# Tuning a helical minibinder against an Acinetobacter methyltransferase domain

The starting design is a 63-residue minibinder with two helices, modelled against a methyltransferase domain-containing protein from Acinetobacter.

Target: MSQIFAELTQDQPHRPILEFALQYVDSSLPRVVIDCGCGAGNEAAFLLKHDYLVYAFDPSEAAQLACQHRFKNHPKFFFSNHIFEDYSYPSASIIVALFSLFFCAPSQIDHVFAKMKHALPQGGILLIQLLGQDDPWLSKQSQTMKGFNRQQIEQLFIEDYEILLNQETRTEHPNAYGKMKFWNFHTLILKKI

Starting design: MRLDPELRAALAKLLKAEFRVYVASQRSRDDEEGREELRRAYRVFERAYDAFQKAFREWRRRQ

The two are predicted to dock like this:
């Protein structure tokens, strides 16, 4: 009886926000995506199904093994075992970083933004999530995580991007250890002008 | 870009729900409490996804 729900969760779907962001992609641009912090490849699988060439990276050995098993011989999938700071960003029409930029070193995150911006042509899309300033991780991990508010986000992108979405999420539910946690983050869709 | 109120509300709920599913799937232990949380997260997500898809289709028609 309980196994139906377990089966539904074993193959985690891509996040639906990706489908929404794809509506903004200029059809004249190449179908090339960078999936930053790709994990088990749920977003990559969706993108490959829709004929995107996918450059993915993740520092974890578990992600590498999962993606090797999942996409072993797929001609449009390329995996690199790197962190944000060390990755060489190829030219791409979309860069996706969902629930992964939170872990980028505060001292390097502006450099990472600059690399991502350089990799996008005019009309390219950045779909990213950034940690919010009210998230309790900042009181415990302020040396390893950087939080952002709405004004800081606007200042980061106002010169050369249209902000198509800046949705702040504030919610409470258990963390990966089963403890109730307040969560604060921003989801951004940005179009290079 | 300007989203209408219905699409904005649906998107806000969807982002909460998809994140909750993501975190529940990262549970460090496979126990009944974790499985119950994942089931709850998916029920909320399914409703939020359906509402979002409806609102998104209506928004697209107006573009």

The first helix makes most of the contacts. Binder L15 rests against target I17, Q167 and T187, while binder F19 nestles among target F99, H173, W183 and F185. The loop that follows hydrogen-bonds through S28 to target A176, and the second helix lays aromatic side chains along target P16 and F20.

All structures and outcomes here come from prediction, with no experimental confirmation. Each step is compared with the parent sequence, the best design up to that point.

## Step 1: F52W

F52W leaves predicted affinity about level. The larger ring trades target F20 for P16, and the binder's S28 loses its hydrogen bonds to target A176, all with little net effect. The parent sequence stays.

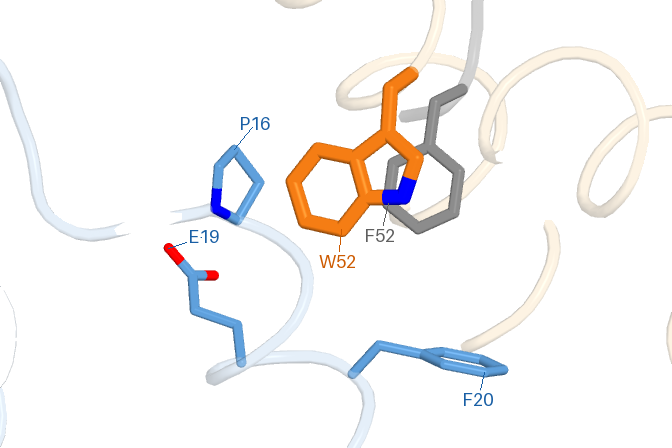
F52W beside target P16, E19 and F20, with the old side chain in gray, the new one in orange and target residues in blue. These views use one predicted model apiece and draw its polar contacts as dashes; a bond that most other predictions lack is treated as absent in the text.

## Step 2: E37L, L38N, F52L

With E37L, L38N and F52L, predicted binding is weaker. Binder E37 lay against target P174, whereas leucine only grazes H173. N38 gives up a faint contact with target T9, and L52 no longer holds target F20. These losses may add up, though their shares are unknown. The changes are dropped.

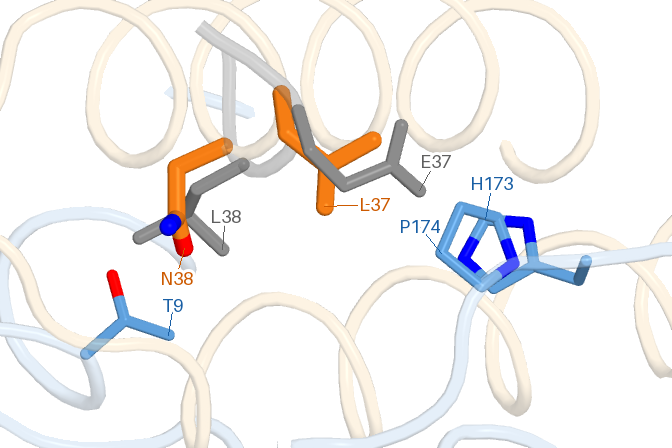
L38N and E37L with target T9, H173 and P174.

## Step 3: R20Q, R39H, Q53K

The combination of R20Q, R39H and Q53K underperforms badly in silico and is discarded. Binder Q20 still meets target H173, but neighbouring F19 loses that contact. The shorter H39 leaves target F5 and only brushes L8, while K53 has no steady partner. Any of the three changes could contribute.

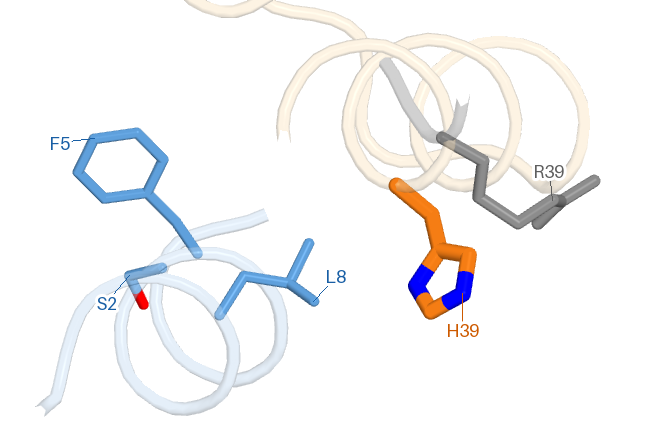
R39H near target S2, F5 and L8.

## Step 4: K16R, V23E, F56M

Predicted affinity falls sharply with K16R, V23E and F56M, and the model finds no reliable placement for the binder. In the parent sequence, which is retained, K16 touches target T171, V23 fits against target H173, N175 and W183, and F56 covers target F20 and Q23. Putting a charge in valine's snug site is one plausible cause.

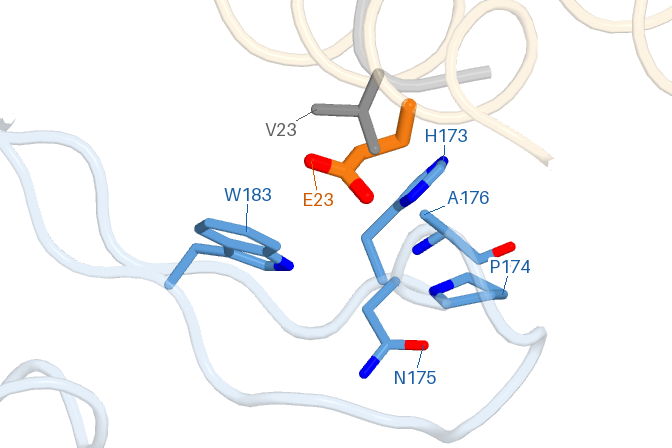
V23E with target H173, P174, N175, A176 and W183.

## Step 5: L7I, L15D, E18L

The variant carrying L7I, L15D and E18L comes out far behind in the prediction, with no dependable bound structure, and is set aside. Binder L7 only skimmed target F20, but the other two positions are central. Aspartate would put a charge where leucine covered target I17, and E18L removes an acid beside target R15. Either could be costly.

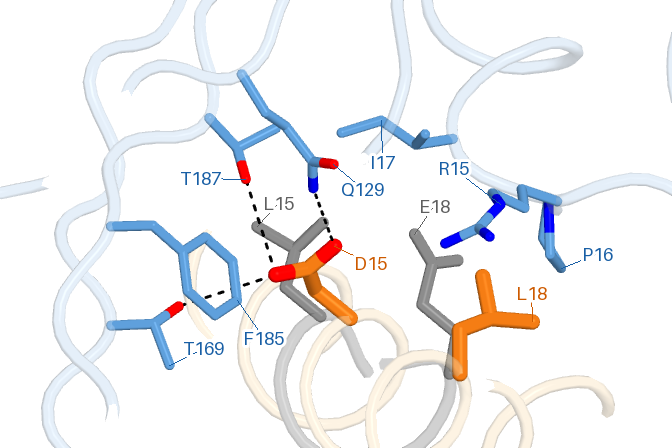
L15D and E18L among target R15, P16, I17, Q129, T169, F185 and T187.

## Step 6: L15R, F19Y, R20L

With L15R, F19Y and R20L, the design is predicted to bind much worse, and its position on the target becomes uncertain. A charge again replaces the binder's L15, tyrosine adds a hydroxyl within the target's aromatic cluster, and the arginine beside target H173 is gone. Their effects cannot be separated, and none is kept.

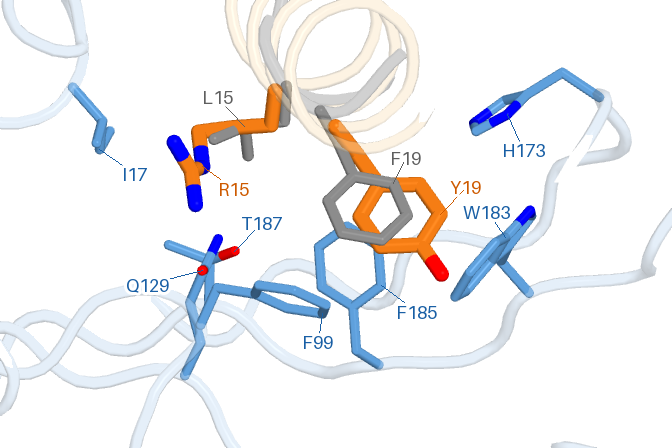
L15R and F19Y, laid onto the parent sequence's pose, with target I17, F99, Q129, H173, W183, F185 and T187.

## Step 7: R20I

R20I alone lowers predicted affinity steeply and is rejected. Isoleucine still touches target H173, but binder K16 loses target T171 and binder V23 loses target W183. These shifts do not fully explain so large a drop. With glutamine and leucine also appearing in poor variants, arginine's length or charge may matter here.

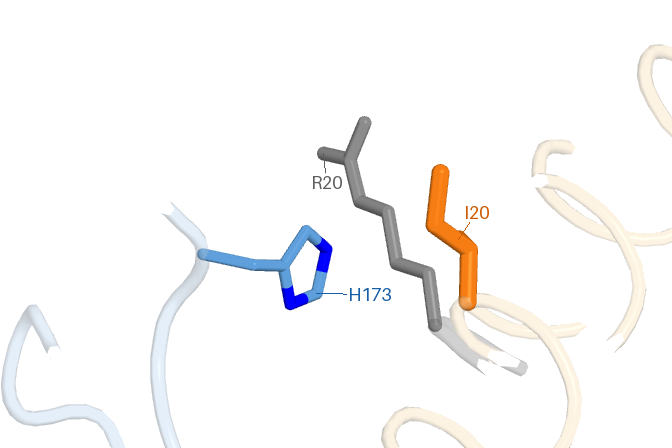
R20I next to target H173.

## Step 8: L11M, E33D, F52H

Together, L11M, E33D and F52H finish roughly even in the prediction, so the parent sequence stands. The flexible M11 reaches target F20 as well as L165, while H52 keeps only a light touch on that phenylalanine. D33 loses a marginal contact with target G178. Small gains and losses may be cancelling.

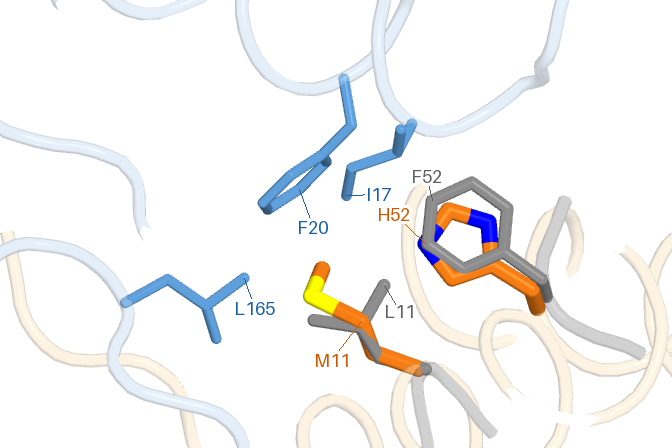
L11M and F52H with target I17, F20 and L165.

## Step 9: F56H

F56H outperforms the parent sequence in silico. Phenylalanine simply leaned on target F20 and Q23. Histidine keeps a flat ring against the first and forms a hydrogen bond to the second, which likely suits this partly polar patch.

The binder's S28 loses its bonds to target A176 here too, so they appear dispensable. F56H is carried forward.

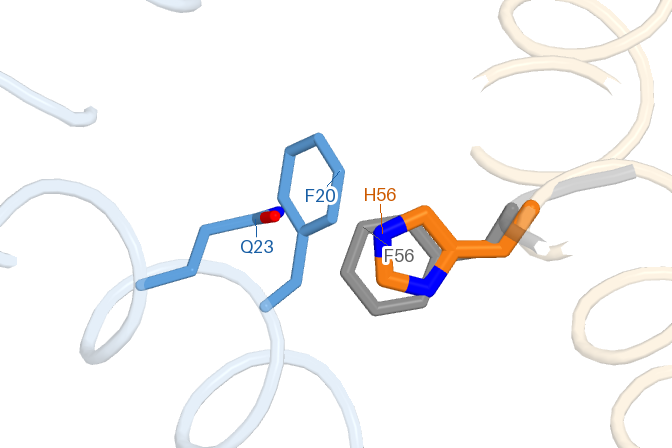
F56H with target F20 and Q23.

## Step 10: L11I, Y22W, F45M

Predicted binding is stronger with L11I, Y22W and F45M. In the parent sequence, Y22 rests on target F99 alone, whereas tryptophan's broader ring spans target F99, F102, F103 and W183. Binder I11 adds target L165 to the existing F20 contact, and M45 stays on target P16.

Fuller coverage of the aromatic cluster is an appealing explanation, although Y22W is not tested alone. All three changes join the parent sequence.

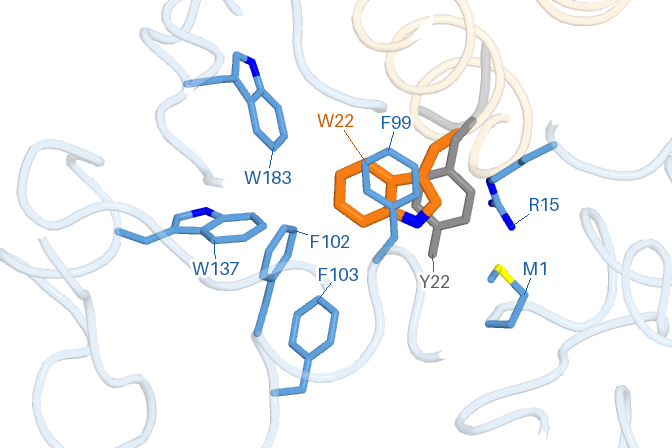
Y22W among target M1, R15, F99, F102, F103, W137 and W183.

## Step 11: L3F, Y49G, F52N

The design with L3F, Y49G and F52N comes out ahead in the prediction and becomes the parent sequence. Binder L3 only grazed the target, but F3 settles against target F20 and Y24. G49 gives up tyrosine's hydrogen bond to target E19 and most of its contact with P16, while N52 largely withdraws from target F20.

Elsewhere, binder L7 gains target F20 and binder L14 gains target I17. Removing two bulky rings may let the first helix sit closer, or the new phenylalanine may supply the gain.

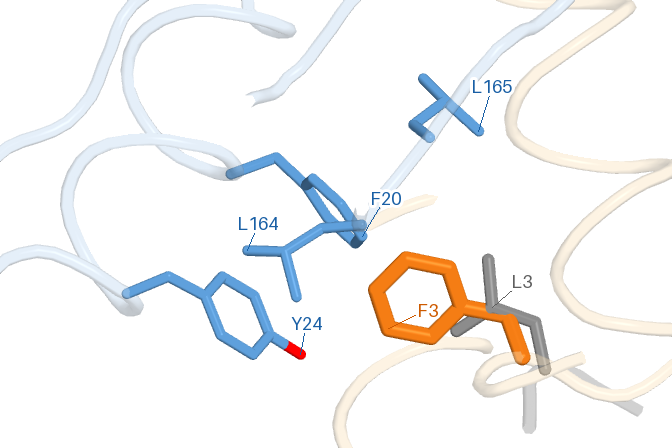
L3F with target F20, Y24, L164 and L165.

## Step 12: V23I

V23I makes no clear difference to predicted affinity and is not adopted. Isoleucine keeps valine's contacts with target H173 and N175 and extends to W183. The site seems to have room for an extra carbon without rewarding it.

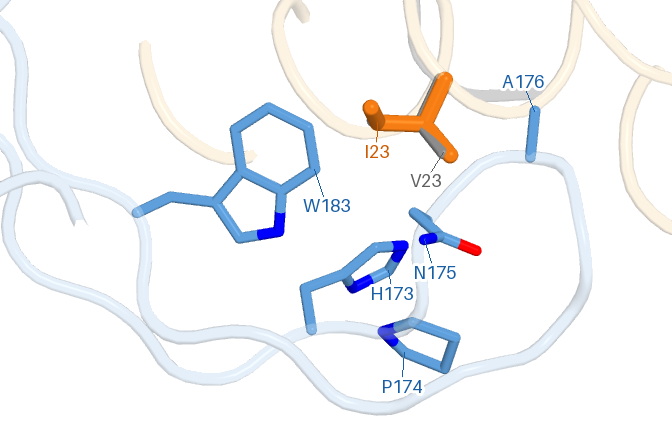
V23I beside target H173, P174, N175, A176 and W183.

## Step 13: M1V

With M1V, predicted binding is essentially unchanged. Methionine had no stable partner, while valine touches target L164 and makes a backbone hydrogen bond to target E162. Contacts at a mobile chain end may be worth little. The parent sequence keeps M1.

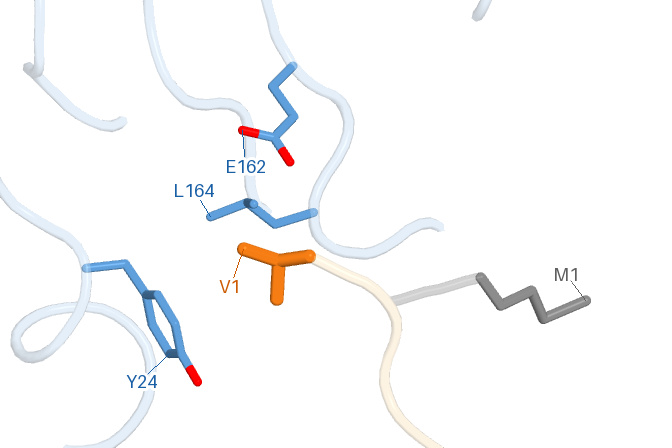
M1V near target Y24, E162 and L164, with the old binder laid onto the new pose.

## Step 14: P5D, V23I, R29L

P5D, V23I and R29L together perform on a par with the parent sequence in silico and are left out. Binder position 5 stays clear of the target, I23 again reaches target W183, and L29 lies on target F5 and L8 just as arginine did. That last contact may need only a stretch of hydrocarbon, which both side chains offer.

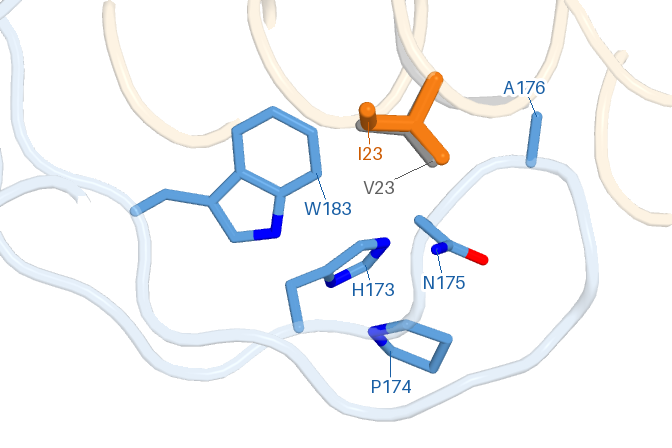
V23I in this combination, with target H173, P174, N175, A176 and W183.

## Step 15: R8L

The R8L variant is predicted to bind about as well as the parent sequence, which remains in place. Arginine brushed target Q167, and leucine brushes both L165 and Q167. This position probably lies too far out on the rim for added hydrophobicity to help.

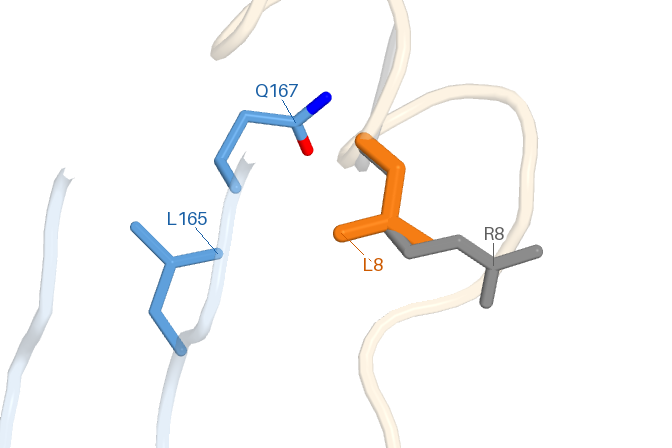
R8L near target L165 and Q167.

## Step 16: E18R, F19V, V23Y

Predicted affinity drops heavily with E18R, F19V and V23Y, and no trustworthy pose emerges. Binder E18 was hydrogen-bonded to the backbone of target I17, and arginine would instead bring a positive charge beside target R15. F19V strips a ring from the aromatic cluster, while V23Y could crowd target H173 and N175. Each is a possible cause, and all are discarded.

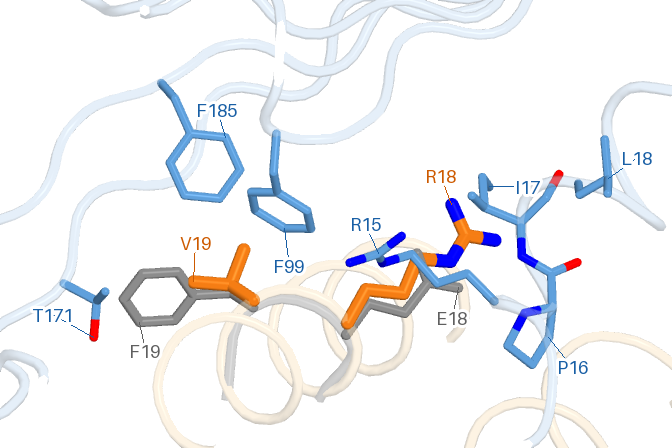
E18R and F19V, laid onto the parent sequence's pose, with target R15, P16, I17, L18, F99, T171 and F185.

## The final design

The best design is the one from step 11, carrying L3F, L11I, Y22W, F45M, Y49G, F52N and F56H. It is predicted to bind far better than the starting design, with a confidently modelled interface.

Final design: MRFDPELRAAIAKLLKAEFRVWVASQRSRDDEEGREELRRAYRVMERAGDANQKAHREWRRRQ

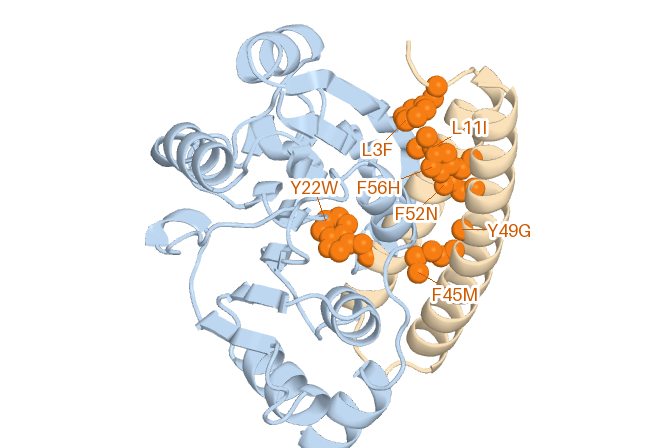
The whole final complex, with the target in pale blue, the binder in pale orange and side chains that differ from the start as orange spheres.

## What this target wants

The predictions favor a first helix with two large rings, F19 and W22, against the target's aromatic cluster around F99 and W183. Beside them, the best design has leucine at 15, glutamate at 18 and arginine at 20, while position 23 accepts valine or isoleucine.

Around target F20 and Y24, the favored arrangement uses hydrophobic F3, L7 and I11, plus a ring that can hydrogen-bond at 56. In the final model, binder H56 bonds to target Y24 and binder R60 to target Q23. Large rings at binder positions 49 and 52 appear unnecessary in this setting, and the changes tried at 1 and 8 bring no clear gain.

The clearest change to avoid is R20I. Charges at 15 or 23, tyrosine at 23, and replacements for E18 or F19 also accompany large predicted losses, though only in combinations that leave the individual causes open.